The starting design is a 73-residue minibinder that lays its second and third helices against a mostly helical face of its target, the immunity protein Imm6 from Variovorax. All structures and binding effects described here are computed, and none is measured.

Target sequence: MDCDFTLPNNLALGLLIADRLLDASDLTGEDRVLLAQGLKLSWEWVKGRDVDPRLLCEYIDGEANLPFRSTLYEANSDAGRAMTAAFLVIGLIALQACREMNMSPSESVENFGEGEWHALMNIAPMLSDESRARIAGAKLR

Starting design: SIDELFEEVMEIVAEAKEEAENGDISIADLIETRIDLSEYYLELIEAGLSDEKLDELDEAQSELMDEYLEMLQ

Structure prediction before any mutation:
Amino acid sequence: MDCDFTLPNNLALGLLIADRLLDASDLTGEDRVLLAQGLKLSWEWVKGRDVDPRLLCEYIDGEANLPFRSTLYEANSDAGRAMTAAFLVIGLIALQACREMNMSPSESVENFGEGEWHALMNIAPMLSDESRARIAGAKLR
Amino acid sequence: SIDELFEEVMEIVAEAKEEAENGDISIADLIETRIDLSEYYLELIEAGLSDEKLDELDEAQSELMDEYLEMLQ
Repeated sequence: MDCDFTLPNNLALGLLIADRLLDASDLTGEDRVLLAQGLKLSWEWVKGRDVDPRLLCEYIDGEANLPFRSTLYEANSDAGRAMTAAFLVIGLIALQACREMNMSPSESVENFGEGEWHALMNIAPMLSDESRARIAGAKLR
Repeated sequence: SIDELFEEVMEIVAEAKEEAENGDISIADLIETRIDLSEYYLELIEAGLSDEKLDELDEAQSELMDEYLEMLQ
């Protein structure tokens, strides 16, 4: 909720939400593949693997342009929620990955922050405050 | 074959779900399992898994994700 979204534990929560929404969605085709690929790469970063932050930025500001693709769906649809959760968490992780490597984030990613984190947390209202706090305290690395 | 890979992945999901239900998995292992499942999922899509079987896998993974989120409570 008011978690420090720069911590890998909090970003892992966002990834779990996005994965849950993707798995529950009726997304197919290219968008389904792009989300699966982007979320997998994001998980690798959270686990501490050597991920090029520019690859993550490409999902936001590159050809994939997930923020634009998400606008092609109704916000309250299962597909729309999955697209939105995915680009929010991928963008937040891209920002942190750039910062850790002292790299300049891409154009949209540089503006990601607490607002995007709050938007992500609001997409999954079923999670209790207790659940969110426990995830924030879990050891990931 | 693609059908053999599908069945193996479904077994992996079922086993992971049981481990999560019993509290027998660490957060680090949870993350490794999810990364592996994402790789298998993309492999199955590339191999041309039918929409019917993709739906079955999606449902099983959704149930697994529910257990992962509950386990973290």

On the binder's second helix, I31 and I35 rest against target W43 and K47, R34 pairs with target D19 and D23, and Y41 hydrogen-bonds to target R32. On the third, binder M65, D66 and L69 gather around target R20. Each candidate is compared with the parent sequence, the best design up to that point.

Could A to L at position 28 cost the binder some of its grip on the target?

Prediction: No, the grip stays about as before. On the second helix, alanine only grazes target K47, K139 and L140. Leucine also brushes target A138 but settles against none of them, and the parent sequence is retained.

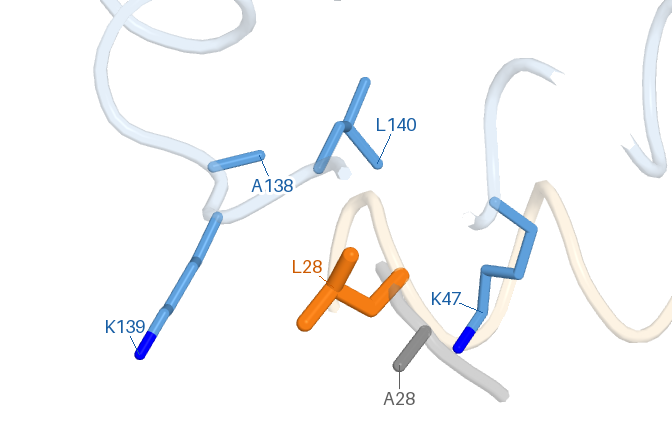
A to L at position 28, with the old side chain in gray, the new one in orange and target K47, A138, K139 and L140 in blue. Each close-up shows one of several predicted models, with close polar atoms joined by dashes; only those that persist from model to model count as bonds in the text.

Statement: Q to L at position 73 would impair recognition of the target. True?

Prediction: Not true; recognition would improve greatly. At the binder's C-terminus, glutamine makes only glancing contact with target S131 and R134. Leucine nestles against target L13, L127 and I135, with a backbone hydrogen bond to target R134. Covering this nonpolar patch probably explains the gain, and the substitution joins the parent sequence.

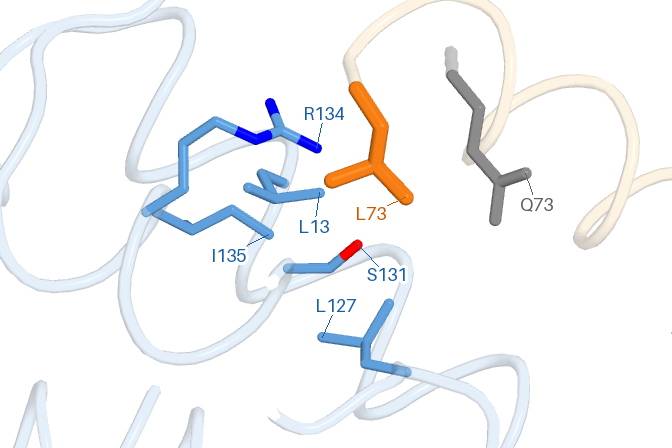
Q to L at position 73, with target L13, L127, S131, R134 and I135.

How would Y to H at position 41 change the interaction with the target?

Prediction: It would weaken it sharply. Tyrosine, on the second helix, both leans on target R32 and hydrogen-bonds to it. The histidine candidate cannot be placed reliably on the target, so it is only an inference that the shorter side chain falls short of these contacts. Tyrosine stays.

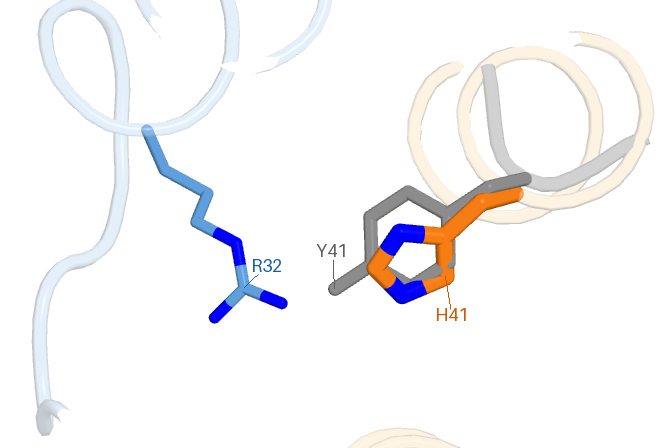
Y to H at position 41, with target R32.

Could R to W at position 34 cost the binder some of its grip?

Prediction: Yes, the grip loosens greatly. Arginine reaches from the second helix to lie against target D19 and W43, forming a salt bridge with the aspartate. No dependable bound structure emerges with tryptophan, plausibly because a bulky, neutral ring cannot replace that charge pair. The candidate is dropped.

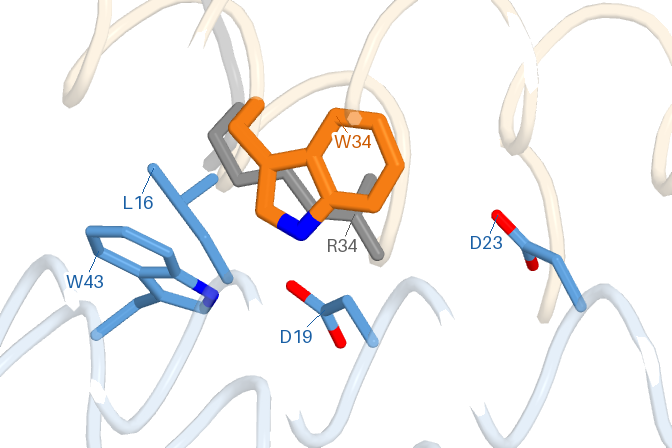
R to W at position 34, laid onto the parent's pose, with target L16, D19, D23 and W43.

Statement: S to A at position 62 would impair recognition of the target. True?

Prediction: Not true; recognition would improve. Serine, on the third helix, rests against target R20. Alanine keeps that contact, and backbone hydrogen bonds to target R20 and D23 appear. A small, helix-favoring residue may help this stretch seat closely. The substitution is carried forward alongside binder L73.

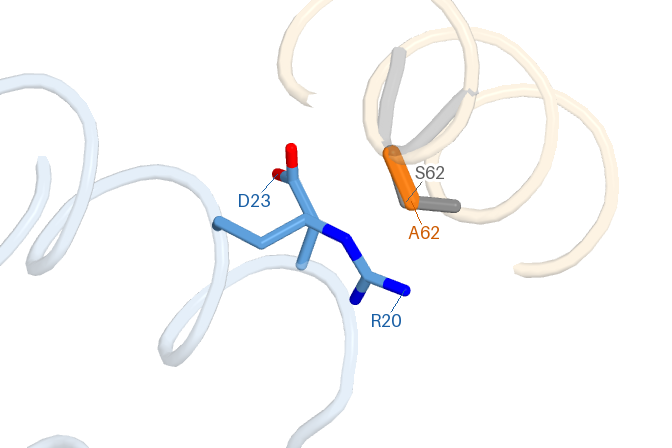
S to A at position 62, with target R20 and D23.

How would R to H at position 34 change the interaction?

Prediction: It would weaken it severely. Where arginine touches target W43 and pairs with target D19, histidine yields no trustworthy placement. It is shorter and mostly uncharged at neutral pH, which suggests that bulk alone does not account for the tryptophan result. The parent sequence stands.

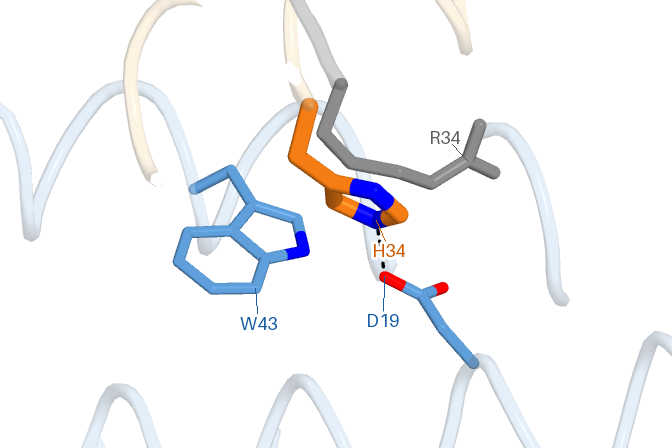
R to H at position 34, with target D19 and W43.

Could M to S at position 65 cost the binder some of its grip?

Prediction: Yes, the grip loosens. Methionine, on the third helix, spans target D19 and R20, whereas serine reaches only R20, and binder A62 loses its backbone hydrogen bonds to the target. New contacts from binder L30 to target L16 and W43, and from binder R34 to target L16, apparently do not compensate. Methionine is kept.

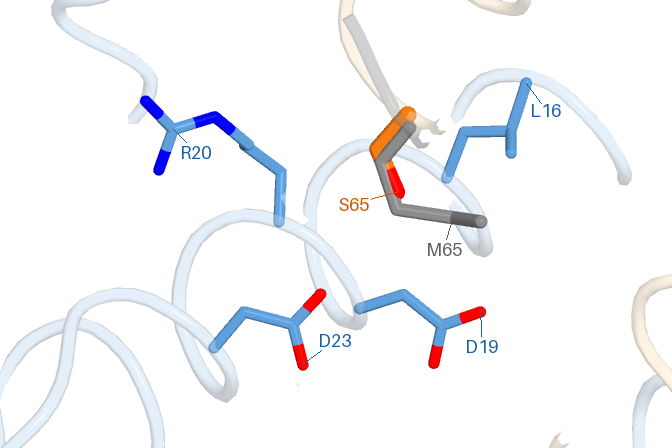
M to S at position 65, with target L16, D19, R20 and D23.

Statement: I to F at position 27 would impair recognition of the target. True?

Prediction: Not true; recognition stays about steady. Isoleucine, early in the second helix, just brushes target N9, while phenylalanine lies against target N9 and A12. The added contact may be too peripheral to matter, and the substitution is not adopted.

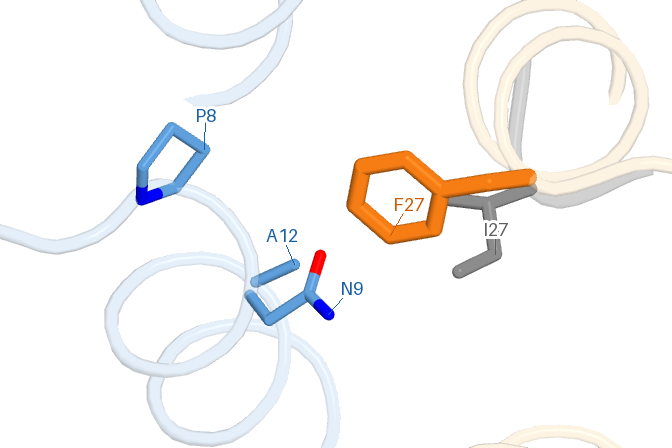
I to F at position 27, with target P8, N9 and A12.

How would I to W at position 31 change the interaction?

Prediction: It would weaken it greatly. Isoleucine fits against target W43 and K47. Tryptophan keeps both and adds target P8, A12 and V46, but binder A62 loses its hydrogen bond to target D23, binder L69 leaves target R20, and binder L73 leaves target L127. The large ring on the second helix may lever the third out of position. Isoleucine remains.

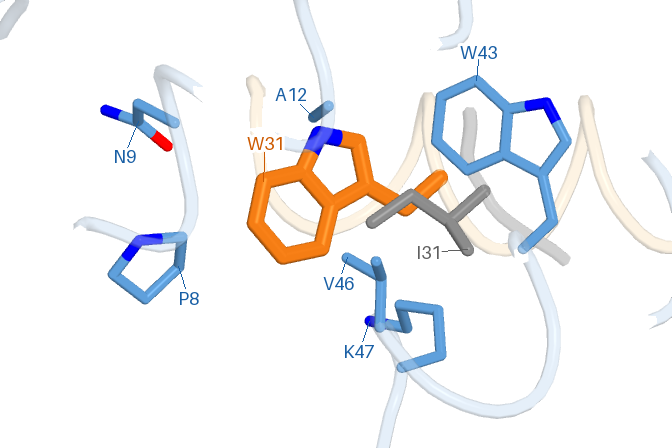
I to W at position 31, with target P8, N9, A12, W43, V46 and K47.

Could S to D at position 38 cost the binder some of its grip?

Prediction: No, the grip stays much as before. Either residue touches target K40 from the second helix, but aspartate brings a negative charge near target D19. Elsewhere, binder R34 gains a salt bridge to target D23 and binder L30 gains packing, while binder A62 loses its hydrogen bond to target D23 and binder L73 slips off target L127. These shifts may cancel, and serine is retained.

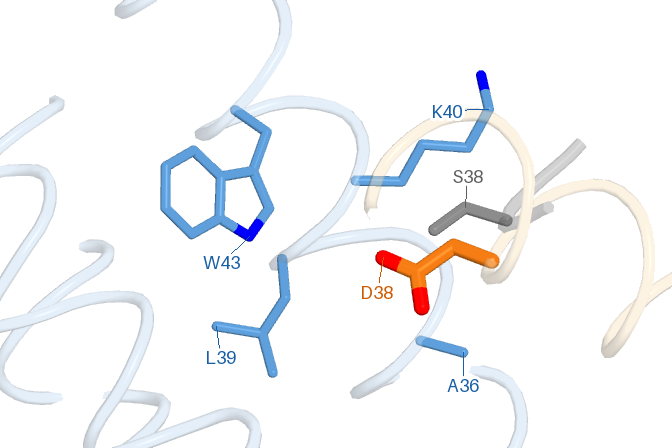
S to D at position 38, with target A36, L39, K40 and W43.

Statement: L to F at position 72 would impair recognition of the target. True?

Prediction: Not true; recognition holds roughly steady. Leucine, at the end of the third helix, already covers target A12 and L13. Phenylalanine adds target N9 and L16, and binder I45 meets target V33, but neighboring binder L73 loses target L127. The trade appears even, so the parent sequence is unchanged.

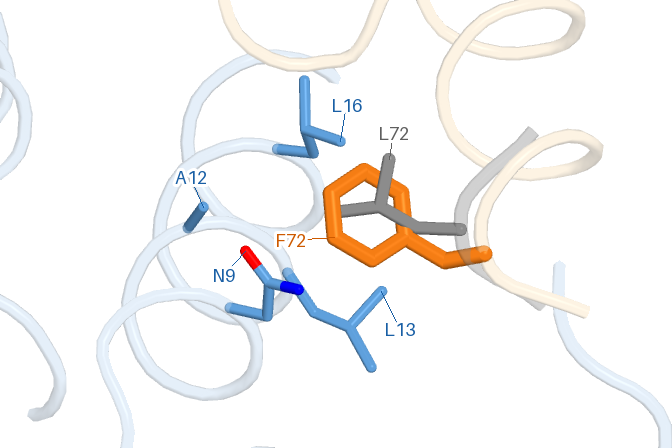
L to F at position 72, with target N9, A12, L13 and L16.

How would L to V at position 30 change the interaction?

Prediction: It likely wouldn't change it. Leucine, on the second helix, skims target L16 and W43, while valine sits against L16. Binder I31 and R34 gain some packing as binder L69, L72 and L73 lose some, which looks like a redistribution between helices. The candidate is set aside.

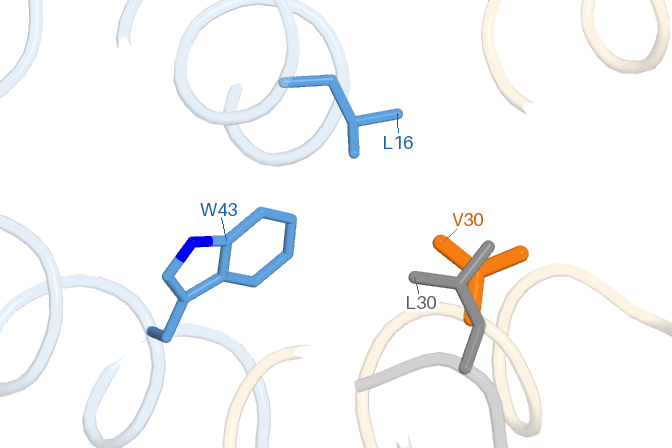
L to V at position 30, with target L16 and W43.

Could R to K at position 34 cost the binder some of its grip?

Prediction: No, the grip tightens. Lysine preserves arginine's packing against target D19 and W43 and its salt bridge to D19. Taken with tryptophan and histidine, this suggests that the site favors a flexible, positively charged side chain. The local contacts do not explain lysine's advantage, though binder I45 now meets target V33 and binder E39 no longer lies close to the like-charged target E44. Lysine enters the parent sequence.

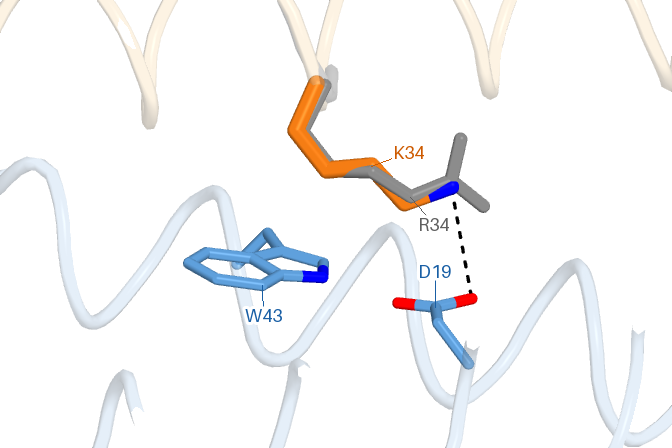
R to K at position 34, with target D19 and W43.

Statement: I to V at position 27 would impair recognition of the target. True?

Prediction: Not true; recognition stays essentially steady. Both residues merely graze target N9. With neither a larger nor a smaller side chain making much difference, this position seems tolerant, and isoleucine stays.

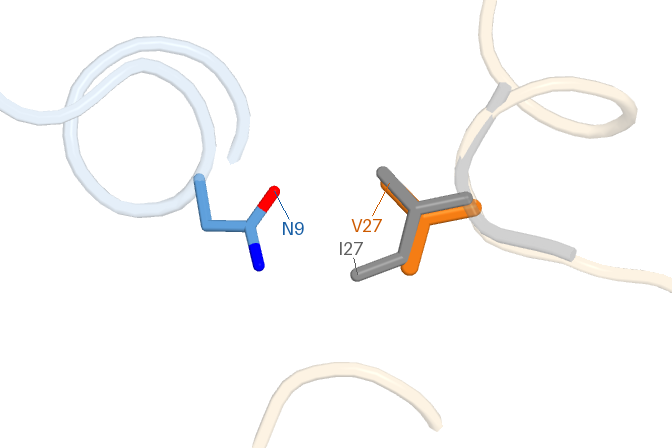
I to V at position 27, with target N9.

How would M to T at position 65 change the interaction?

Prediction: It would weaken it. Threonine keeps methionine's contact with target R20 but exchanges target D19 for L16. Although binder L30 and Y41 gain packing, binder K34 loses its packing against target D19, and binder A62 again loses its backbone hydrogen bonds. As with serine, a short polar side chain seems unable to support this region, and the substitution is discarded.

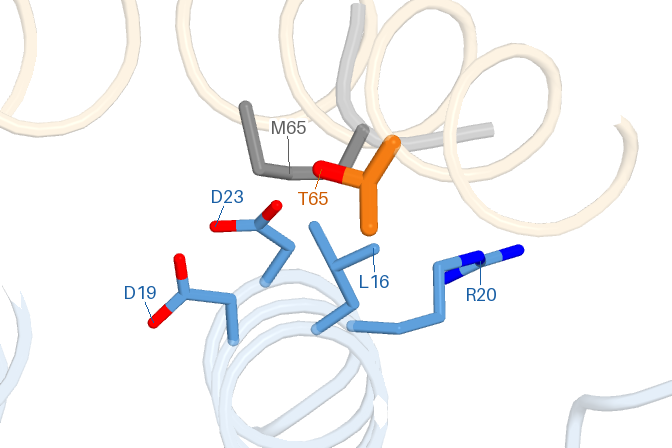
M to T at position 65, with target L16, D19, R20 and D23.

Could D to N at position 58 cost the binder some of its grip?

Prediction: No, the grip stays about the same. Aspartate, on the third helix, forms a salt bridge with target R32 but also sits near the negative target D23. Neutral asparagine scarcely reaches either. Removing an attraction and a repulsion together probably balances out, and aspartate is kept.

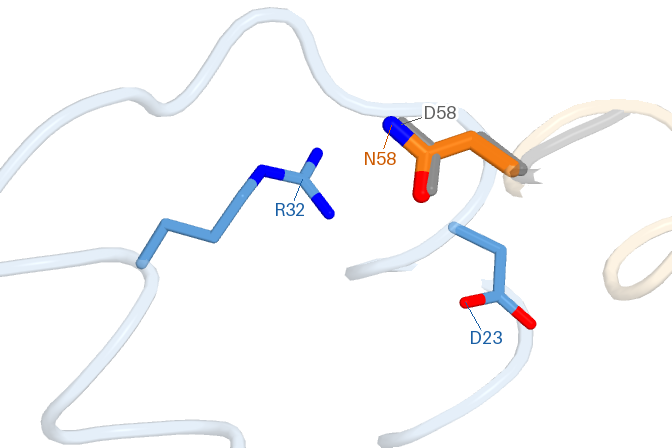
D to N at position 58, with target D23 and R32.

The best design overall combines Q to L at position 73, S to A at position 62 and R to K at position 34. It is predicted to bind far better than the starting design, with a confidently modelled interface.

Final design: SIDELFEEVMEIVAEAKEEAENGDISIADLIETKIDLSEYYLELIEAGLSDEKLDELDEAQAELMDEYLEMLL

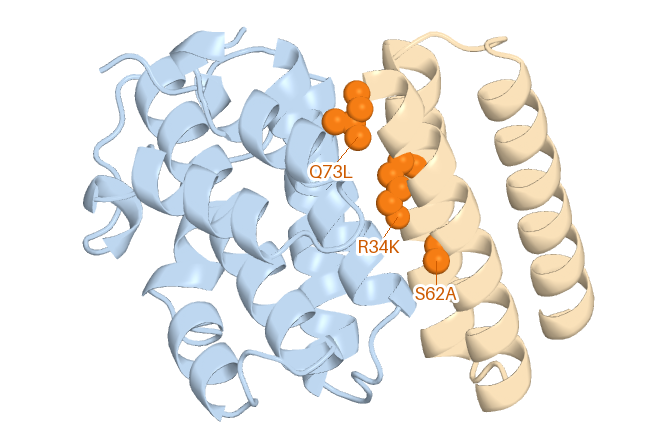
The final complex, with the target in pale blue, the binder in pale orange and the substituted side chains K34, A62 and L73 as orange spheres.

Against Imm6, the predictions favor a flexible positive side chain at binder position 34, preferably lysine, beside target D19 and W43, and tyrosine at 41 to hydrogen-bond with target R32. They favor a moderately sized nonpolar residue such as isoleucine at 31, against target W43 and K47. Around target D19, R20 and D23, they prefer a small alanine at 62 and a long methionine at 65, while leucine at 73 covers the nonpolar patch of target L13, L127 and I135.

The substitutions tried at binder positions 27, 28, 30, 38, 58 and 72 make little predicted difference. The predictions argue against tryptophan or histidine at 34, histidine at 41, short polar residues at 65, and tryptophan at 31, where extra local contact comes with losses elsewhere in the interface.